# Mutating a nanobody against a WG repeat protein

A leucine at the very end of the chain, just past a run of five phenylalanines, was the most distinctive residue of the binding site. The target was a WG containing repeat-containing protein from Cyclobacteriaceae, possibly a single domain of it, and the binder was a 124-residue nanobody. All structures and binding outcomes here were computed, and none was measured.

Target sequence: MKKPIILFLLIMLSMSAYSQRLMDGTRRTVGYIENDRVMNGARSTIGYIDNNRIMDGSRKTIGFLEDRRVMDASRKTIGFIEDGRILDGTRKTIGYVEDGRVIDGSRKTIGHFESLKISEVALIFFFFFL

Starting nanobody: QVQLVESGGGLVQPGGSLRLSCAASGFTSNINIMAWFRQAPGKEREGVSWLRIAMEITTYVDSVKDRFTISRHNANNTVYLQMNMLKPEDTAIYYCAAAGPGVDSRDPDDYDYWGQGTQVTVSS

The predicted pose of the binder on its target:
């Protein structure tokens, strides 16, 4: 009798095999996200984004995202992510994440991405794992 | 405390090359961007090239694209700027700078750490 665990594991493996790419402004691959795991271009783990908690490669908490507020490990506000507009701790605009592009404060495209959440891309390009 | 020390500047003919180095010491985990800025006589300090450390994302101002290359050597915590096909308009004091997260990478006022600068002169 086949257990439902086997079917569930196959579904989970299928989902986990779908790595989502992060690219620089020339569309060269610079990193990957696989579930909550953030990897560099060599597929080495450099950190994790687990819902509202951001961790380094040793799973040490390095920051938080709550509502739209980005905080460091001491819960000091260091920025905001508002509908694709990225702000520093004083609410100065420092970039944008829109239409599969990462854009800096001078309106230069510095990255591209496919099938990733705006929040994850913003955390990676502007706050953690720069 | 983070300290940045530049080297490699000098006098070079048009079309020549120089390699600038920025040796960083006292690093903590809060440094995310290293950059090169330059200041020509009578002009404001301007960004040249940026390196986002964790994913090694490199960016260049248009005037140096395809001529300059920023890179990093992890073992000695040194950032380099390889400058090829140098032109007289590249003449400036070049500064290495470093910043933590959540900054406008093009705004020099957002950088917490600066080197002393190294002179690059391109003249015939």
């Amino acid at each position: 009798m086949k257990k439902p665990i086997i079917l569930f594991l196959l579904i989970m493996l299928s989902m986990s095999a779908y790595s989502q790419r992060l690219m620089d402004g020339t569309r060269r691959t610079v990193g990957y996200i696989e579930n909550d795991r953030v990897m560099n271009g060599a597929r080495s783990t450099i950190g994790y984004i687990d819902n509202n908690r951001i961790m380094d490669g040793s799973r040490k908490t390095i920051g938080f995202l709550e509502d739209r507020r980005v905080m460091d490990a001491s819960r000091k506000t260091i920025g905001f992510i508002e509908d694709g507009r990225i702000l520093d701790g004083t609410r100065k605009t420092i970039g944008y994440v829109e239409d599969g592009r990462v854009i800096d404060g001078s309106r230069k495209t510095i990255g591209h991405f496919e099938s990733l959440k705006i929040s994850e891309v913003a955390l990676i390009f502007f706050f953690f794992f720069l | 405390q983070v300290q940045l020390v530049e080297s490699g500047g000098g006098l070079v003919q048009p079309g020549g090359s120089l390699r600038l180095s920025c040796a960083a010491s006292g690093f903590t985990s809060n440094i995310n961007i290293m950059a090169w800025f330059r200041q020509a006589p009578g002009k404001e300090r301007e960004g040249v090239s940026w390196l986002r450390i964790a994913m090694e994302i490199t960016t260049y101002v248009d005037s140096v694209k395809d001529r300059f290359t920023i890179s990093r050597h992890n073992a000695n915590n040194t950032v380099y700027l390889q400058m090829n096909m140098l032109k007289p308009e590249d003449t400036a004091i070049y500064y290495c700078a470093a910043a933590g997260p959540g900054v406008d990478s093009r705004d020099p006022d957002d950088y917490d750490y600066w080197g002393q600068g190294t002179q690059v002169t391109v003249s015939s």

Numbering ran sequentially along each chain, without an antibody scheme. At the start, the binder's CDR2 lay against a hydrophobic patch including target Val30, Ile124 and Phe129, while CDR3 reached target Phe126, Lys92 and Asp104. Each step mutated the baseline, the best design up to that point.

## Step 1: isoleucine 33 to threonine

Binder Ile33, in CDR1, had no steady contact with the target. The threonine variant was predicted to be a far weaker binder and was dropped. No reliable pose emerged, so contacts could not explain the loss. The hydrophobic side chain may have supported the binder's own loops.

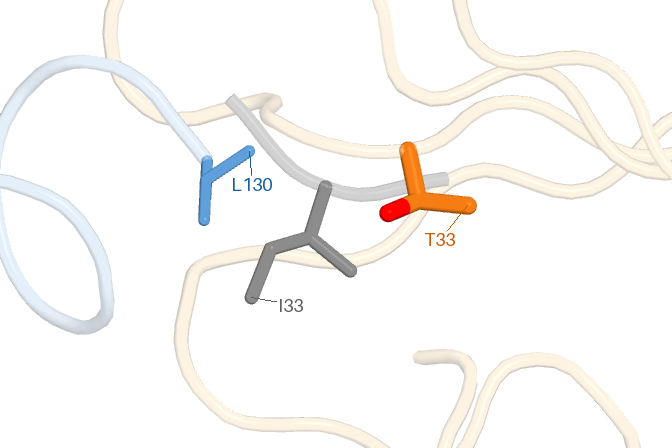
Isoleucine 33 to threonine near target Leu130, with the old side chain gray, the new one orange and target residues blue. These views use one predicted model apiece and draw its polar contacts as dashes; the text counts only contacts that most of the models share.

## Step 2: arginine 106 to asparagine, aspartate 110 to alanine

In CDR3, Arg106 formed a salt bridge with target Asp104 and hydrogen-bonded to target Ser106, but sat near the like-charged Lys108. Binder Asp110 paired with target Lys92 while lying close to the acidic Asp88. Following both mutations, tighter binding was predicted, and the variant became the baseline.

Asn106 kept the hydrogen bond, and Ala110 made no steady contact. Relief from charge repulsion may have outweighed the lost salt bridges, though neither mutation was tested alone.

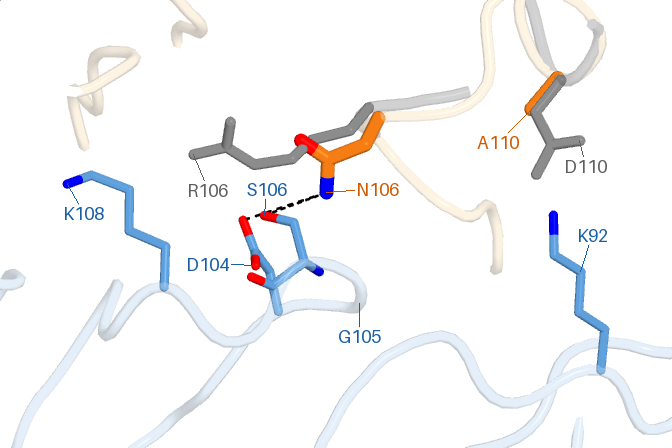
Arginine 106 to asparagine and aspartate 110 to alanine, with target Lys92, Asp104, Ser106 and Lys108.

## Step 3: alanine 54 to lysine, asparagine 106 to arginine

Ala54, in CDR2, rested against target Phe129 and Leu130 and shared a backbone hydrogen bond with the latter. Binder Asn106 bonded to target Ser106. The computed verdict was a loss, and the baseline stood.

Lys54 kept the packing but not the backbone bond. Arg106 recovered its salt bridge, along with its proximity to target Lys108. That repulsion, or a charge beside the hydrophobic tail, could have been responsible.

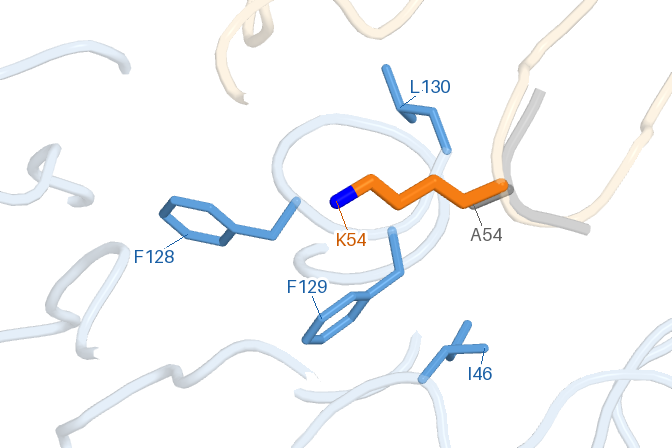
Alanine 54 to lysine, with target Ile46, Phe128, Phe129 and Leu130.

## Step 4: isoleucine 33 to leucine, arginine 52 to glycine

In this baseline, binder Ile33 and CDR2's Arg52 both leaned on target Leu130. The double variant was expected to bind more tightly, and both mutations were carried forward.

Leu33 and Gly52 only grazed Leu130, but binder Met55 gained packing against target Phe129 and backbone hydrogen bonds with Phe129 and Leu130. Removing the bulky arginine may have let the tail settle against CDR2, although the leucine's share could not be separated.

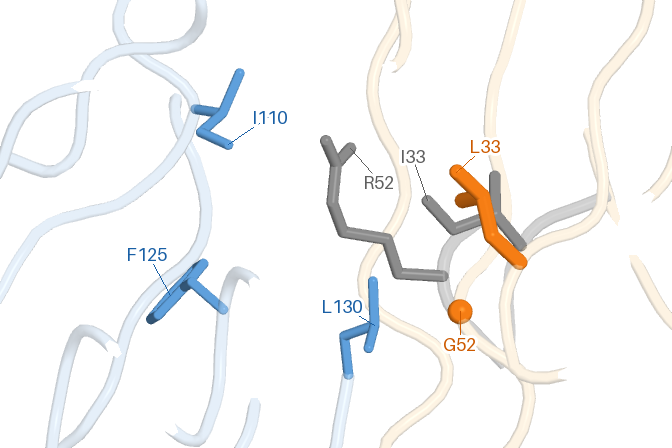
Arginine 52 to glycine and isoleucine 33 to leucine, with target Ile110, Phe125 and Leu130.

## Step 5: threonine 59 to glycine, aspartate 104 to glutamate

Binder Thr59 lay against target Lys108 and Ile110. Binder Asp104 touched target Ile94 and formed a salt bridge with Lys92. With these mutations, the modelled binder appeared to hold far less tightly, and it was set aside.

Gly59 lost steady contact, although binder Trp50 picked up Ile110. Glu104 touched target Ile94 and Gly105 without the salt bridge, suggesting that the same charge on a longer arm fitted poorly. Binder Met55 also lost part of its hold on the tail.

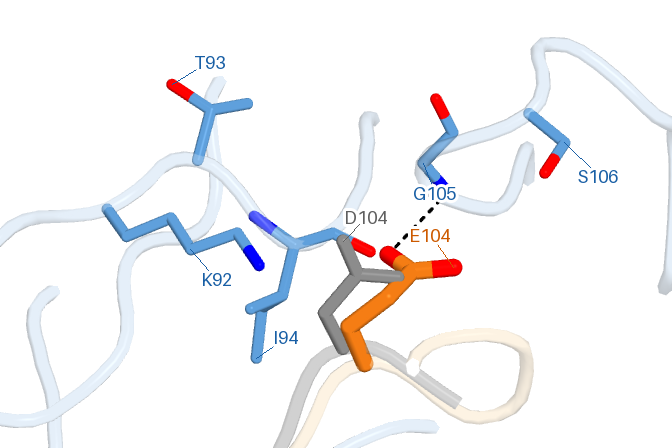
Aspartate 104 to glutamate, with target Lys92, Ile94 and Gly105.

## Step 6: leucine 33 to proline, isoleucine 57 to threonine

Binder Leu33 brushed target Leu130, while Ile57 in CDR2 sat against target Val30, Phe125 and Leu130. The pair was predicted to make binding much worse and was discarded. The complex could not be modelled with confidence. Proline may have distorted CDR1, or threonine may have been too polar for that patch.

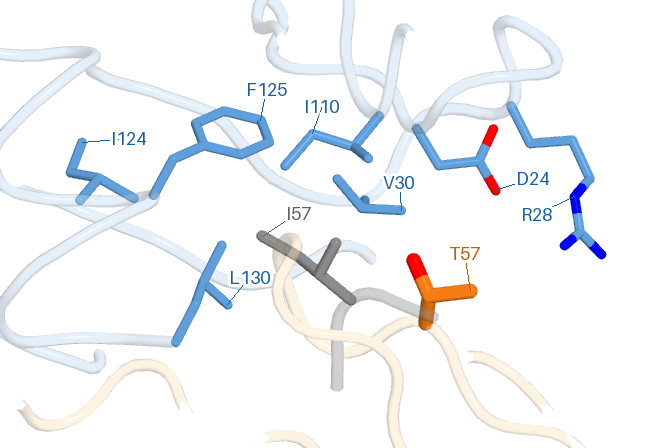
Isoleucine 57 to threonine, with target Val30, Ile124, Phe125 and Leu130.

## Step 7: aspartate 107 to alanine

Binder Asp107, in CDR3, formed a salt bridge with target Lys92. The alanine variant came out far weaker in the prediction, leaving the baseline unchanged.

Ala107 made no steady contact, and the pose shifted. Binder Asn32 moved its hydrogen bond from the backbone of target Phe127 to that of Phe128, and binder Ala54 left Phe129. The salt bridge probably helped hold the whole nanobody in register.

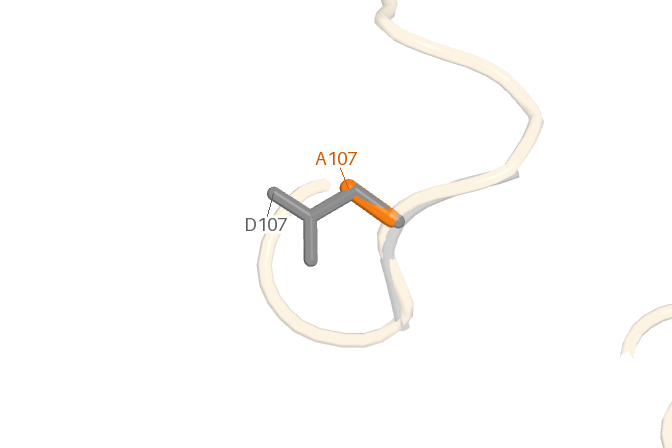
Aspartate 107 to alanine, with the old binder laid onto the new pose and no target residue close enough to draw.

## Step 8: isoleucine 57 to valine, valine 103 to isoleucine

Binder Ile57 contacted target Val30, Phe125 and Leu130, and CDR3's Val103 skimmed target Ile94. After these mutations, much looser binding was predicted, and neither was kept.

Both new residues retained the same partners, though binder Ile53 lost its backbone hydrogen bond with Leu130. The contacts did little to explain so large a drop.

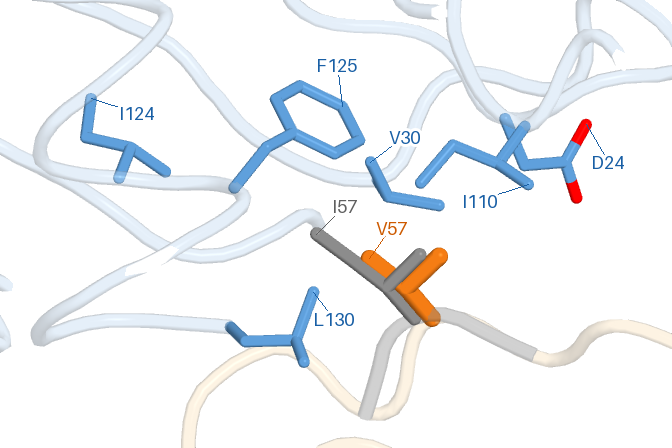
Isoleucine 57 to valine, with target Val30, Ile124, Phe125 and Leu130.

## Step 9: glutamate 56 to aspartate, glycine 102 to serine

Glu56, in CDR2, made only slight contact with target Leu130. Gly102, in CDR3, shared a backbone hydrogen bond with target Phe126. The computed result was a large loss, so the baseline remained.

The pose shifted, with Ser102 bonding to the backbone of target Ile62 and touching Asp72 and Phe128. Asp56 still scarcely met Leu130. A side chain at 102 may have crowded the approach to Phe126, though the pairing left this uncertain.

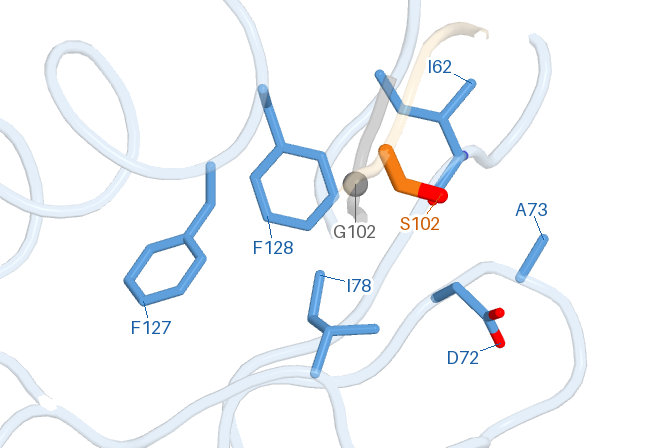
Glycine 102 to serine, with the old binder laid onto the new pose and target Ile62, Asp72 and Phe128 drawn.

## Step 10: asparagine 32 to valine, aspartate 104 to asparagine

Asn32, in CDR1, hydrogen-bonded to the backbone of target Phe127 and touched Leu130. Binder Asp104 paired with target Lys92. The variant was expected to bind far less tightly than the baseline and went no further.

Val32 kept Leu130 but could not make the side-chain hydrogen bond. Neutral Asn104 touched target Ile94 without a salt bridge. Either missing anchor might have loosened the complex, and binder Ile53 and Met55 also lost backbone bonds to the tail.

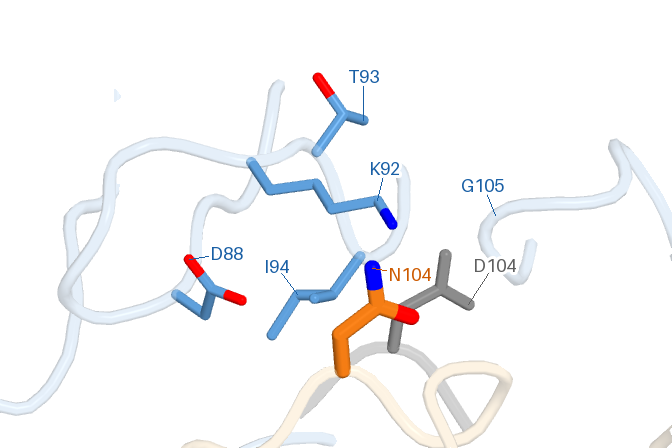
Aspartate 104 to asparagine, with target Asp88, Lys92 and Ile94.

## Step 11: methionine 55 to tryptophan, isoleucine 57 to tyrosine

Binder Met55 nestled among target Leu22, Val30, Gly31, Ile46 and Ile124, also touching and backbone-bonding to Phe129 and Leu130. Ile57 covered neighbouring Val30, Phe125 and Leu130. With both aromatics, modelled binding appeared much weaker, and the variant was dropped.

Trp55 kept the packing but lost the bond to Phe129. Tyr57 additionally reached target Asp24 and the backbone of Ile110, while binder Thr59 left target Lys108. The rings may have been too bulky for CDR2 to sit closely.

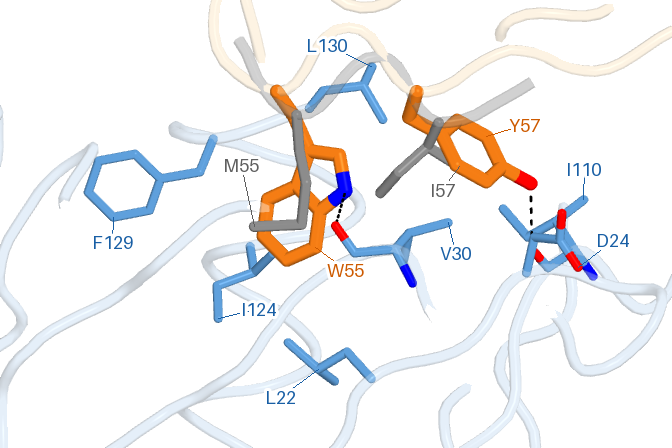
Methionine 55 to tryptophan and isoleucine 57 to tyrosine, with target Leu22, Asp24, Val30, Ile110, Phe129 and Leu130.

## Step 12: isoleucine 57 to leucine, valine 103 to glutamine

Binder Ile57 rested on target Val30, Phe125 and Leu130, and Val103 lay at the edge of target Ile94. These mutations were computed to make binding far worse and were not retained.

Leu57 touched target Asp24 and Phe125 but left Val30 and Leu130, while Gln103 remained peripheral. Binder Ile53 and Ala54 lost backbone bonds to Leu130. Isoleucine's exact shape may have mattered, but no step isolated position 57.

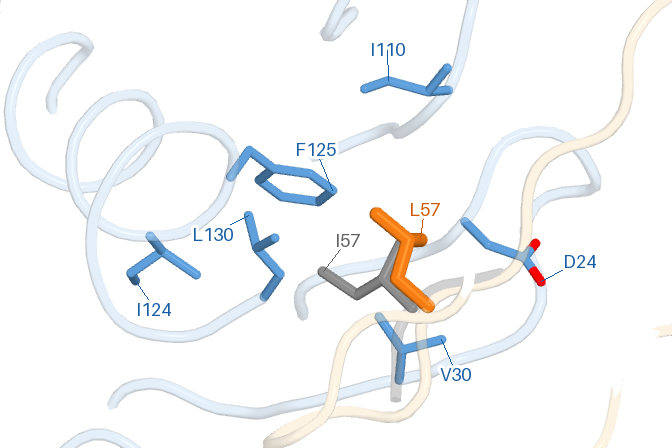
Isoleucine 57 to leucine, with target Asp24, Val30, Phe125 and Leu130.

## Step 13: serine 105 to histidine

Binder Ser105, in CDR3, only just reached target Asp104. The histidine variant was predicted to be much the weaker binder, and the baseline held.

His105 lay against target Ile94, and the pose shifted, costing binder Asn32, Ile53 and Ala54 their respective contacts with target Phe127, Leu130 and Phe129. The rigid, mostly neutral ring seemed ill suited to the spot beside the aspartate.

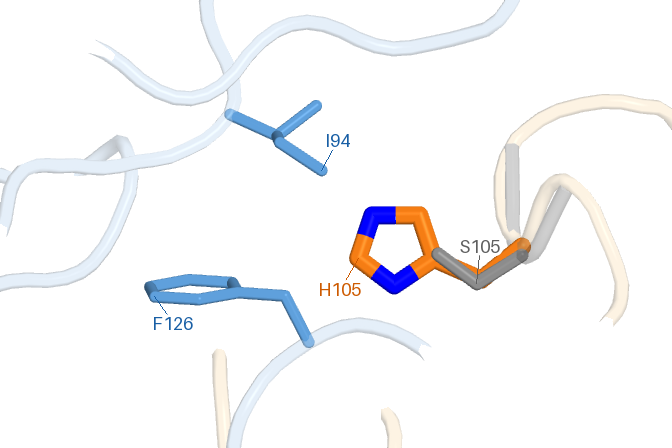
Serine 105 to histidine, with the old binder laid onto the new pose and target Ile94 and Phe126 drawn.

## Step 14: serine 105 to lysine

This step started from the same Ser105 and its marginal contact with target Asp104. Following the mutation, tighter binding was predicted, and the variant became the baseline.

Lys105 formed a salt bridge with target Asp104 and lay against target Ile110. Unlike histidine, lysine offered a full positive charge on a flexible hydrocarbon stem, which probably suited both neighbours.

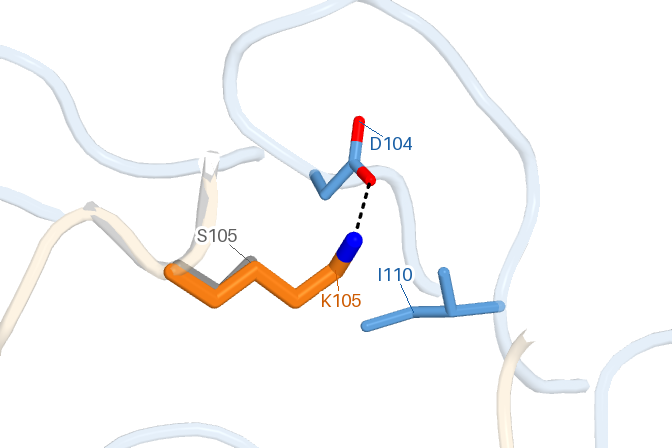
Serine 105 to lysine, with target Asp104 and Ile110.

## Step 15: isoleucine 53 to leucine, asparagine 106 to leucine

Binder Ile53, in CDR2, shared a backbone hydrogen bond with target Leu130, and Asn106 bonded to target Ser106. The computed verdict was roughly neutral, so the baseline stayed.

Leu53 preserved the backbone bond. Leu106 traded its hydrogen bond for packing against target Gly105 and Ser106. That packing may have offset losses elsewhere, including binder Glu56's backbone bond to Leu130.

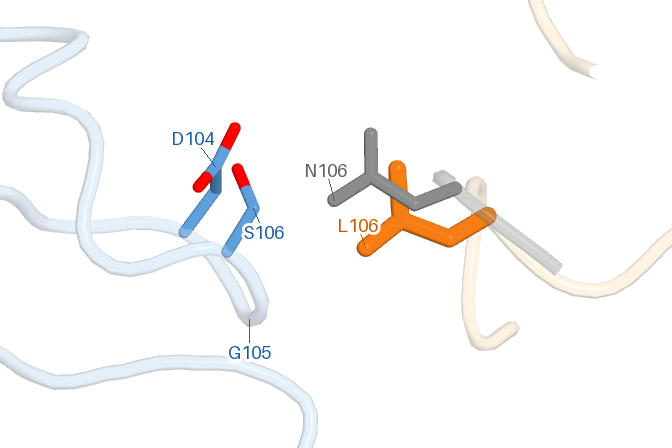
Asparagine 106 to leucine, with target Asp104, Gly105 and Ser106.

## Step 16: glycine 102 to leucine

Binder Gly102 was hydrogen-bonded, backbone to backbone, with target Phe126. The leucine variant was expected to bind far less tightly and was discarded.

It adopted a different pose, with Leu102 against target Ile54, Ile78 and Phe129 and bonded to the backbone of Phe127. Together with the serine variant, this suggested that the baseline pose had no room for a side chain here.

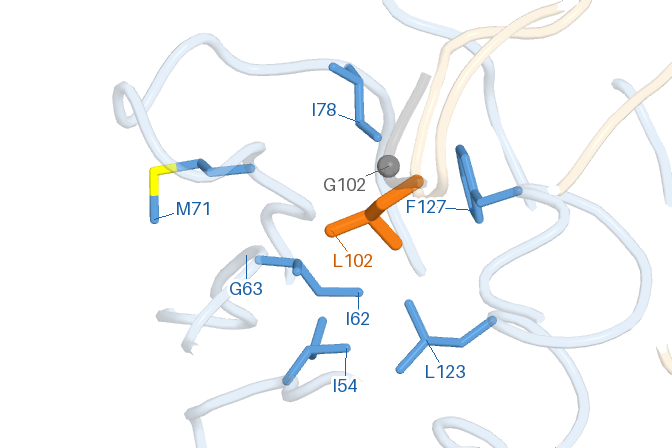
Glycine 102 to leucine, with the old binder laid onto the new pose and target Ile54, Ile78 and Phe127 drawn.

## Step 17: alanine 54 to tyrosine, asparagine 106 to aspartate

Binder Ala54 touched target Phe129, and Asn106 bonded to target Ser106. With these mutations, the modelled binder appeared to hold less tightly, and neither was kept.

Tyr54 and Asp106 retained the same contacts, leaving the loss unexplained. Bulk at 54, or a negative charge near target Asp104, might have contributed.

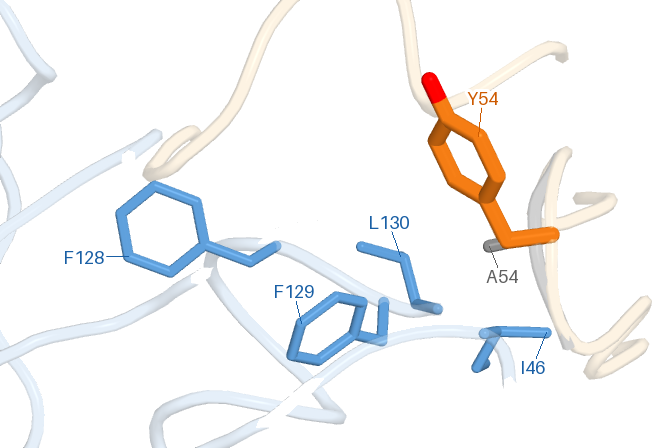
Alanine 54 to tyrosine, with target Ile46, Phe128, Phe129 and Leu130.

## The resulting design

The best design came from step 14, with a confidently modelled interface and predicted binding far better than the start's. It carried isoleucine 33 to leucine, arginine 52 to glycine, serine 105 to lysine, arginine 106 to asparagine and aspartate 110 to alanine.

Final nanobody: QVQLVESGGGLVQPGGSLRLSCAASGFTSNINLMAWFRQAPGKEREGVSWLGIAMEITTYVDSVKDRFTISRHNANNTVYLQMNMLKPEDTAIYYCAAAGPGVDKNDPDAYDYWGQGTQVTVSS

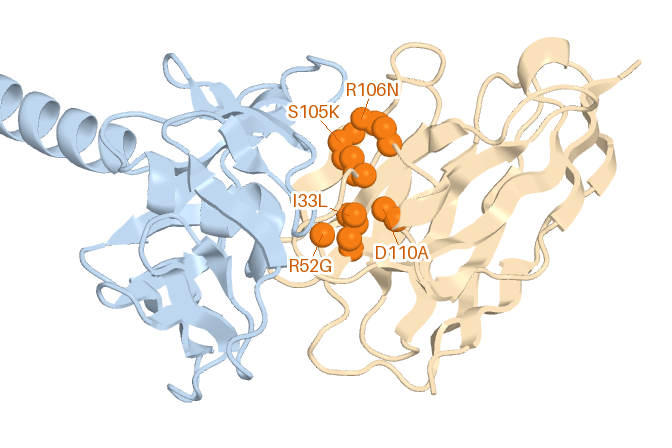
The whole final complex, with the target pale blue, the binder pale orange and side chains that differ from the start as orange spheres.

## What this target wanted from a binder

At the target's hydrophobic tail, the predictions favored a close-fitting CDR2, with binder Met55 and Ile57 covering the patch around target Val30 and backbone hydrogen bonds securing Phe129 and Leu130. Small residues at binder positions 52 and 54, an aliphatic one at 33 and a hydrogen-bonding Asn32 accompanied that fit. Much of this evidence came from paired mutations.

In CDR3, they favored glycine at 102 against target Phe126, aspartates at 104 and 107 facing target Lys92, and lysine at 105 facing target Asp104. Uncharged residues were preferred at 106 and 110, where the starting side chains had like-charged target neighbours. At the edge, binder Thr59, Tyr60 and Asp62 held target Lys108.

The predictions argued against a side chain at binder position 102, threonine at 33, histidine at 105 and removal of the charge at 107. Less directly, they disfavored bulkier residues at 54, 55 and 57 and replacement of the aspartate at 104. New contacts did not compensate when the pose moved away from these anchors.